A tryptophan, the second of an adjacent pair on one helix, was the most distinctive residue of this largely helical site. The target was a reverse transcriptase zinc-binding domain-containing protein from Fagus sylvatica, and the design was a 91-residue minibinder. Nothing was assayed: every structure and every change in binding was a model's prediction.

Target sequence: MEDRNHLFFKCSFSSRIWKYIMGLCLASSVPDNWDLLLEWGIKNLKGRSFRATLCKIAWWATVYHLWQQRNARLHAGEMKLEENIIKAIRRDVRAKMEAVKAPASILHQTLCNNWNILLCTF

Starting binder: RRKPFSERSEEDKRELIERARRVVRRHSDLVSDEDRRAIDALARRAEKSDDDRYRFALFDRVIRIAYALSDDVDADELVADLLEIALDIMR

The predicted pose of the binder on its target:
């Protein structure tokens, strides 16, 4: 019925959520194709940097919540509001990134501001 | 370019499901016995049935494992492998 590109990108609902979340991660573009997004993720999310960790968590939180919203529609007929899904994603990212320390940088500060994460530097 | 899961041959479906089993087994130090047994059970059911519910249940479990490990740096390789499998399952 629904493939991954439609579920996560081609639907205007999912597309707006992805664009918003990737913008908070300071991604310069948002692929509308899983192969391109996977390639971007492999290139940009390797390692233990604050940004790589945050973006990986945000990426999986988005996949998780979009999948759960699809299941809620199919099984319960529920339709979650776009802003409620974004709130859940941001809450999950903040919770997992709480008290994570990183070297001081403009990138670190910007990401913490974008995600309302308490700035913790070495 | 890979076909959608519903259009794949039974051999291709079996191979993808077996990949999920191997990845979880290979990383037994990071994946709980409960999750490993769940993947094995779902894989066995998916091999016996053309019912899409087992494919979606397998995807759901894979996503849950990957999400739970997403903040564990030592799990980066496992999470990447699970991502590829999840994408192929939902193709």
């Amino acid at each position: 019925m629904e493939d991954r590109n439609h579920l996560f990108f081609k639907c205007s609902f999912s597309s707006r959520i992805w664009k918003y979340i990737m913008g908070l991660c300071l991604a310069s573009s948002v692929p509308d194709n899983w192969d391109l997004l996977l390639e971007w993720g492999i290139k940009n999310l390797k390692g233990r940097s604050f940004r790589a960790t945050l973006c990986k968590i945000a990426w999986w939180a988005t996949v998780y919540h979009l999948w759960q919203q699809r299941n809620a529609r199919l099984h319960a007929g529920e339709m979650k509001l776009e802003e409620n899904i974004i709130k859940a994603i941001r809450r999950d990212v903040r919770a997992k990134m709480e008290a994570v320390k990183a070297p001081a940088s403009i990138l670190h500060q910007t990401l913490c501001n974008n995600w309302n994460i308490l700035l913790c530097t070495f | 370019r890979r076909k959608p899961f519903s259009e794949r041959s039974e051999e291709d479906k079996r191979e993808l499901i077996e990949r999920a089993r191997r990845v979880v087994r290979r990383h037994s130090d990071l994946v709980s016995d409960e999750d490993r047994r769940a993947i094995d059970a779902l894989a066995r059911r998916a091999e016996k049935s053309d019912d899409d519910r087992y494919r979606f249940a397998l995807f759901d479990r894979v996503i849950r494992i990957a999400y739970a490990l997403s903040d564990d740096v030592d799990a980066d390789e496992l999470v990447a492998d699970l991502l590829e499998i999840a994408l192929d399952i939902m193709r």

The starting binder, which the model could not place reliably on the target, served as the first lead. Each mutant was made from the current lead, and all mutations were in the binder.

The first mutant had lysine in place of Tyr67, valine in place of Asp71 and aspartate in place of Val79. In predicted binding, the advantage went to the current lead. Neither design had a dependable pose, so contacts could not explain the difference.

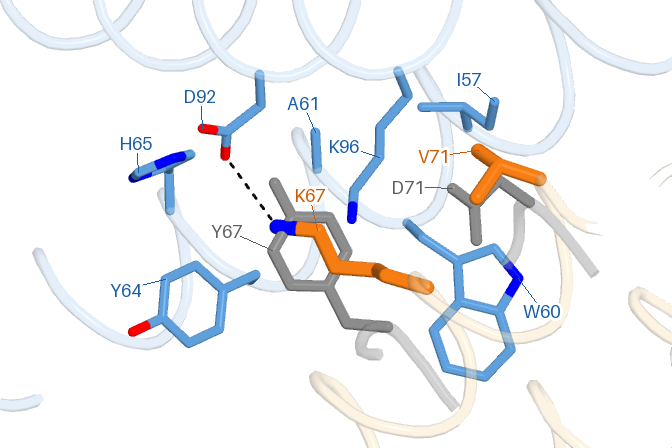
Lysine in place of Tyr67 and valine in place of Asp71, with old side chains gray, new ones orange, and target residues, including Trp60, Tyr64 and Lys96, blue. Dashes in these pictures mark polar contacts in a single prediction; the discussion ignores those that don't recur across predictions.

Modeling suggested that, with serine in place of Arg1 and proline in place of Val73, the binder gained a great deal of affinity. A credible pose emerged, with the loop residue Pro73 against target Arg48, while Ser1 made no lasting contact. Proline may have stiffened the loop between binder helices 3 and 4, though the mutations were not separated. This mutant became the current lead.

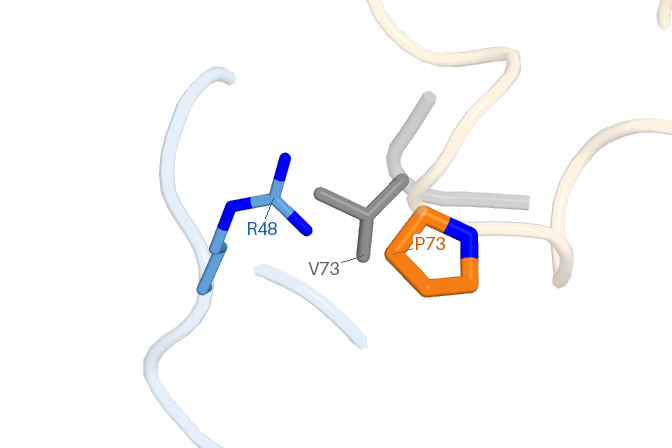
Proline in place of Val73, with target Arg48.

With tryptophan in place of Asp60, leucine in place of Pro73 and tyrosine in place of Asp76, predicted affinity was greatly diminished, and the lead stood. In the lead, binder Asp60 hydrogen-bonded to target Trp67, Pro73 met target Arg48, and Asp76 formed a salt bridge with target Lys56. The mutant could not be placed reliably, perhaps because bulky aromatics had replaced both carboxylates.

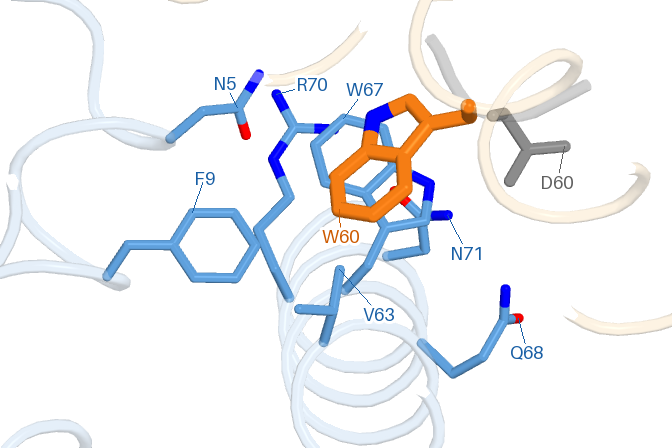
Tryptophan in place of Asp60, overlaid on the earlier design's pose, with target Trp67, Gln68 and Asn71.

Under isoleucine in place of Asp60 and threonine in place of Asp76, computed affinity moved sharply downward, and the mutant was dropped. The pose became uncertain even with Pro73 intact. This suggested that the hydrogen bond to target Trp67, the salt bridge to target Lys56, or both helped anchor the binder.

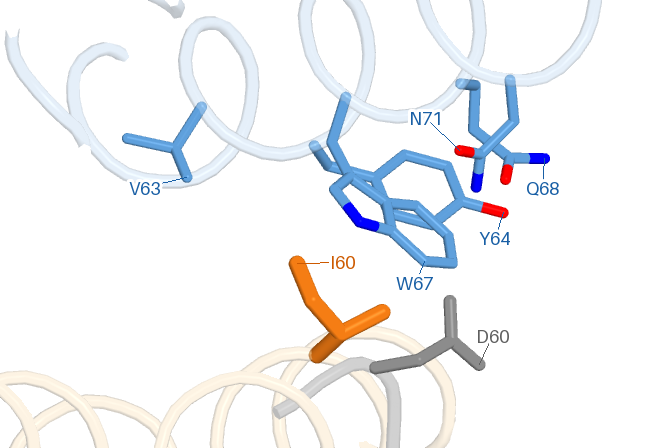
Isoleucine in place of Asp60, with target Val63, Tyr64 and Trp67.

With glutamate in place of Asp52, glycine in place of Ala66 and tyrosine in place of Leu87, the binder was predicted to grip the target better. On helix 4, Leu87 had touched target Leu38; the larger Tyr87 also reached target Trp34 and hydrogen-bonded to target Asp35. On helix 3, Glu52 only grazed target Met1, and Gly66 kept little of alanine's contact with target Trp60. None was tested alone, and all three were carried forward.

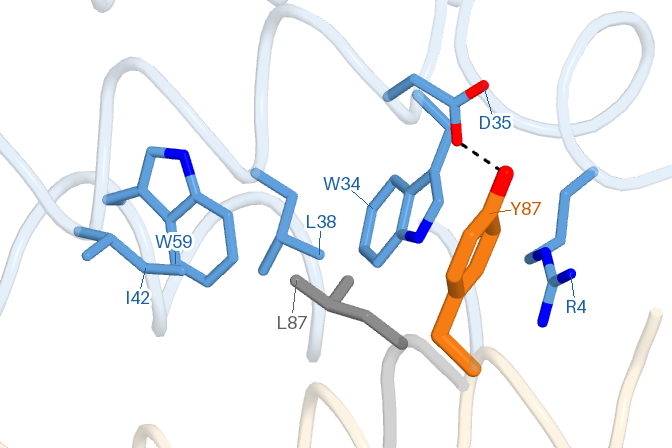
Tyrosine in place of Leu87, with target Trp34, Asp35 and Leu38.

For leucine in place of Val79 and asparagine in place of Arg91, the model expected binding to rise, and both joined the lead. Leu79 lay against target Trp60 as valine had, possibly covering the indole ring better. The terminal Asn91 gave up arginine's salt bridge with target Asp35. Elsewhere, binder Asp76 reached target Lys46 and binder Ile63 left target Trp67. These contacts did not clearly explain the gain.

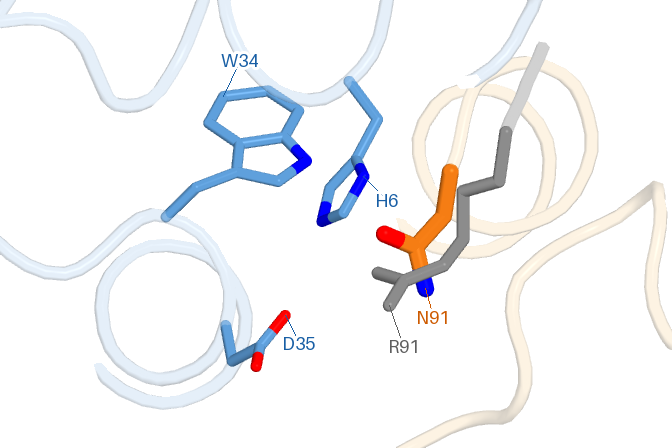
Asparagine in place of Arg91, the old binder overlaid on the new pose, with target His6, Trp34 and Asp35.

Next came isoleucine in place of Ser6, methionine in place of Ile63 and leucine in place of Ser70. The current lead held a large predicted advantage and was kept. Ile6 made no stable contact, while Met63 and Leu70 kept their predecessors' target neighbors. However, the binder shifted, and despite some new contacts, its Asp60 lost the hydrogen bond to target Trp67. Longer side chains near target Trp60 may have pushed helix 3 out of position.

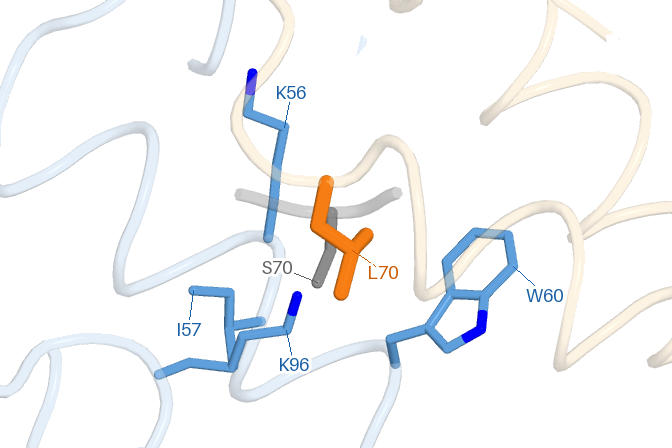
Leucine in place of Ser70, with target Ile57, Trp60 and Lys96.

Modeling suggested that, given valine in place of Glu52, tryptophan in place of Pro73 and leucine in place of Tyr87, the binder roughly retained its affinity, so the lead stayed. Val52 lost touch with target Met1. Trp73 still met target Arg48 and added a hydrogen bond to target Thr53, while Leu87 traded target Trp34 for Glu39. Gains and losses may have cancelled, but neither Pro73 nor Tyr87 was indispensable in this combination.

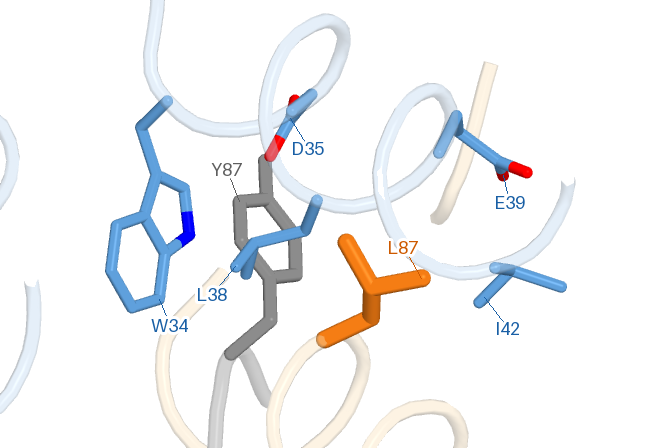
Leucine in place of Tyr87, with target Trp34, Leu38 and Glu39.

Glutamine in place of Phe59 and arginine in place of Leu79 left predicted affinity far below that of the current lead, and neither was kept. Gln59 retained contact with target Trp67 but lost target Phe9. Arg79 brought a positive charge close to target Lys56, probably causing repulsion. The pose changed, and binder Asp60 parted from target Trp67.

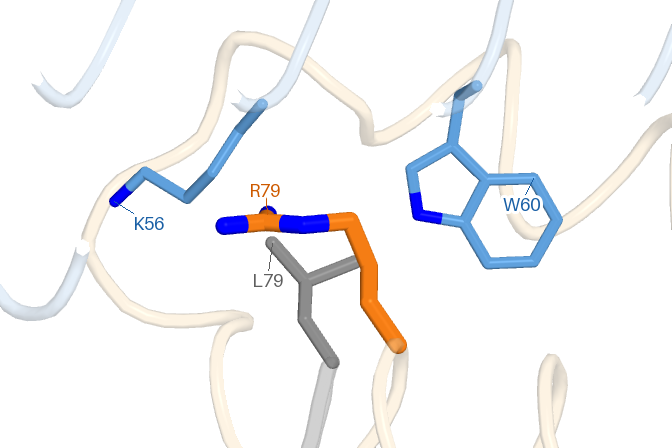
Arginine in place of Leu79, with target Lys56 and Trp60.

Under arginine in place of Asp71, valine in place of Pro73 and glutamine in place of Leu82, modeled affinity dropped steeply, leaving the lead unchanged. No reliable pose remained. Binder Asp71 had rested against target Ile57 and Lys96, where a positive charge might be unwelcome, while Leu82 had only brushed target Trp60. The return to the starting valine at position 73 could also have contributed.

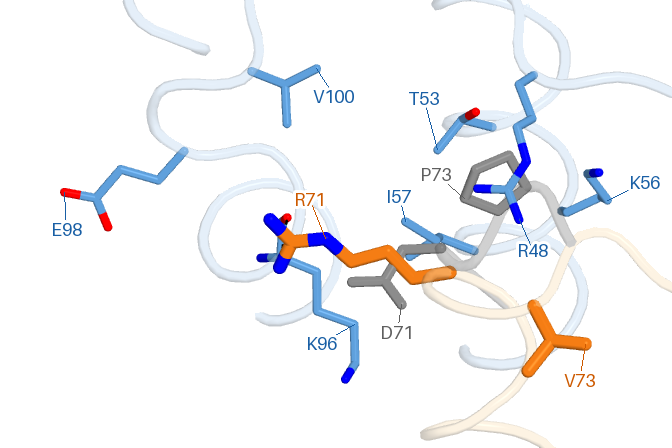
Arginine in place of Asp71 and valine in place of Pro73, with target Arg48, Ile57 and Lys96.

With tyrosine in place of Ser70, phenylalanine in place of Tyr87 and tryptophan in place of Asn91, the binder was expected to grip far worse, and the mutant was set aside. The model could no longer place it with confidence. The small Ser70 had nestled against target Ile57 and Trp60, where a ring may not have fitted, although the two mutations near target Asp35 could not be ruled out.

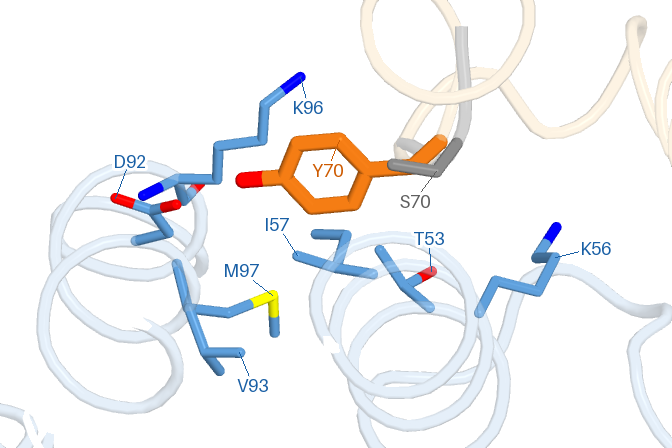
Tyrosine in place of Ser70, overlaid on the earlier design's pose, with target Lys56, Ile57 and Lys96.

For valine in place of Asp60 and tyrosine in place of Asp74, the model expected binding to fall heavily, and the lead stood. The pose became indeterminate. Valine's side chain could not accept a hydrogen bond from target Trp67, nor could tyrosine reproduce the salt bridge between binder Asp74 and target Arg48. Either loss might have mattered.

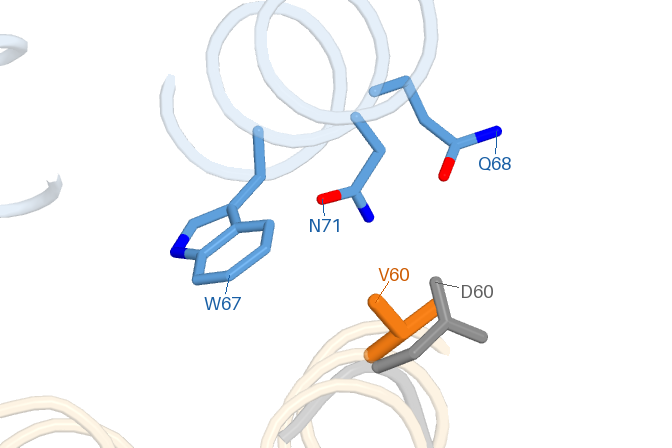
Valine in place of Asp60, with target Trp67, Gln68 and Asn71.

Tyrosine in place of Phe56 and glutamate in place of Asp74 produced a near tie in predicted binding, and the current lead was retained. Tyr56 met target Arg4 instead of Asn5 and Trp67. Glu74 preserved the salt bridge with target Arg48, suggesting that this loop position tolerated a longer acid.

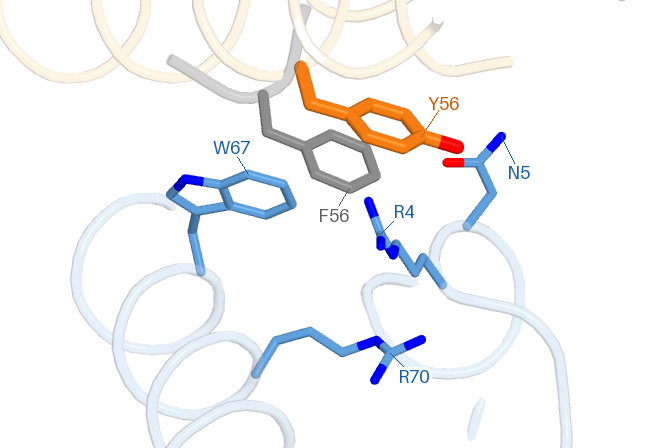
Tyrosine in place of Phe56, with target Arg4, Asn5 and Trp67.

Modeling suggested that, with isoleucine in place of Leu83, leucine in place of Ala86 and arginine in place of Met90, the binder gained affinity. Ile83 kept leucine's contacts and added target Ile42. Leu86 reached target Leu38 and Trp60, where alanine had made no consistent contact. Arg90 left methionine's target partners, Asn5 and Trp67, for Trp34 and a salt bridge with Asp35. Binder Tyr87 also gained a hydrogen bond to target Glu39. Fuller hydrophobic packing and charge pairing plausibly both helped, and all three mutations entered the lead.

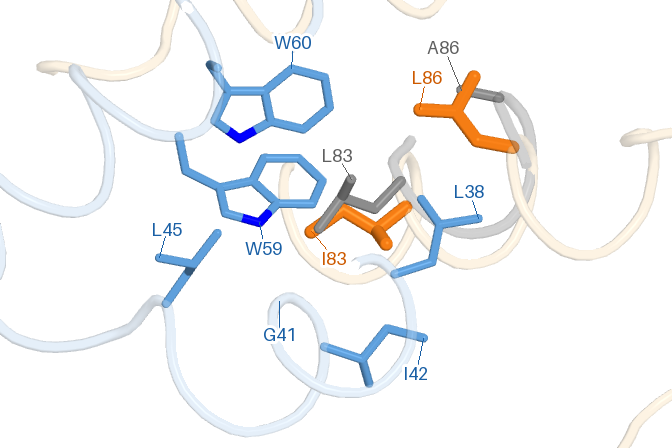
Isoleucine in place of Leu83 and leucine in place of Ala86, with target Leu38, Ile42 and Trp60.

With glutamate in place of Phe56, isoleucine in place of Leu79 and arginine in place of Leu82, predicted affinity was much diminished, and the mutant was dropped. Glu56 left target Arg4 and Trp67 to pair with target Arg70 and His75, while Ile79 and Arg82 stayed on target Trp60. The binder moved, and its Phe59 and Asp60 no longer lay against target Trp67. The new polar contacts apparently did not make up for the lost packing.

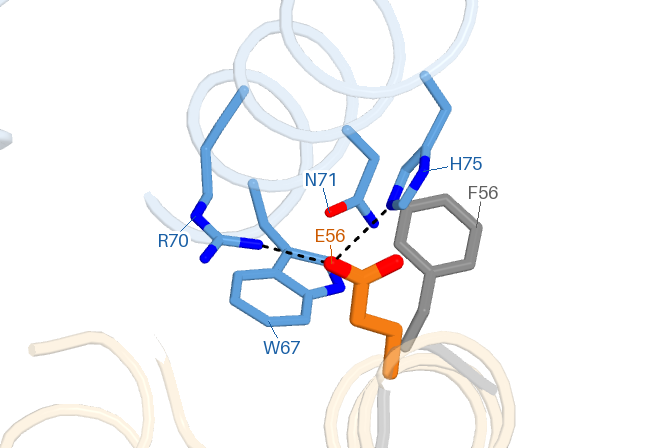
Glutamate in place of Phe56, the old binder overlaid on the new pose, with target Trp67, Arg70 and His75.

Under leucine in place of Asp60, alanine in place of Arg64 and alanine in place of Pro73, computed affinity moved far downward, and the lead was kept. No trustworthy pose survived. Binder Arg64 had only skimmed target Tyr64, so the likelier costs were at target Trp67, the partner of Asp60, and target Arg48, the partner of Pro73.

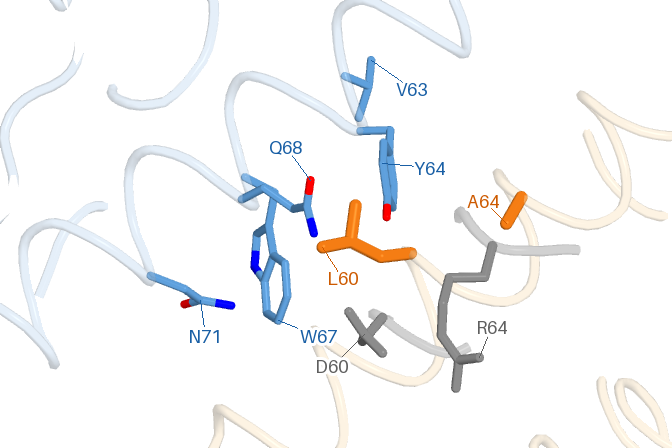
Leucine in place of Asp60 and alanine in place of Arg64, with target Tyr64, Trp67 and Gln68.

The best design overall carried Ser1, Glu52, Gly66, Pro73, Leu79, Ile83, Leu86, Tyr87, Arg90 and Asn91. It had a confidently modeled interface and was predicted to bind far better than the starting binder.

Final binder: SRKPFSERSEEDKRELIERARRVVRRHSDLVSDEDRRAIDALARRAEKSDDERYRFALFDRVIRIGYALSDDPDADELLADLIEILYDIRN

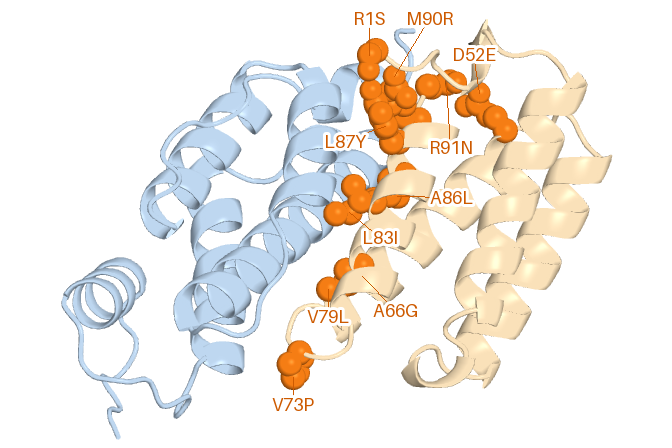
The final complex, with the target pale blue, the binder pale orange and side chains that differ from the start as orange spheres.

The predictions favored a hydrophobic face on two binder helices, edged with matched polar groups. On helix 4, aliphatic side chains at 79, 82, 83 and 86 covered target Trp60 and the patch around Leu38, while Tyr87 and Arg90 paired with target Glu39 and Asp35. On helix 3, Phe56, Phe59 and Ile63 gathered around target Trp67, and binder Tyr67 hydrogen-bonded to target Asp92. Aspartate was favored at binder position 60: every mutant lacking it lost its pose, although each carried other mutations too. In and beside the connecting loop, the model favored a small residue at 70 and acids at 71, 74 and 76, facing target Lys96, Arg48 and Lys56. Proline suited position 73, where tryptophan was also tolerated in one combination.

The predictions disfavored combinations that removed those acids, added bulk at binder position 70, put positive charge near target Lys56 or Lys96, or replaced the interface phenylalanines with glutamate or glutamine.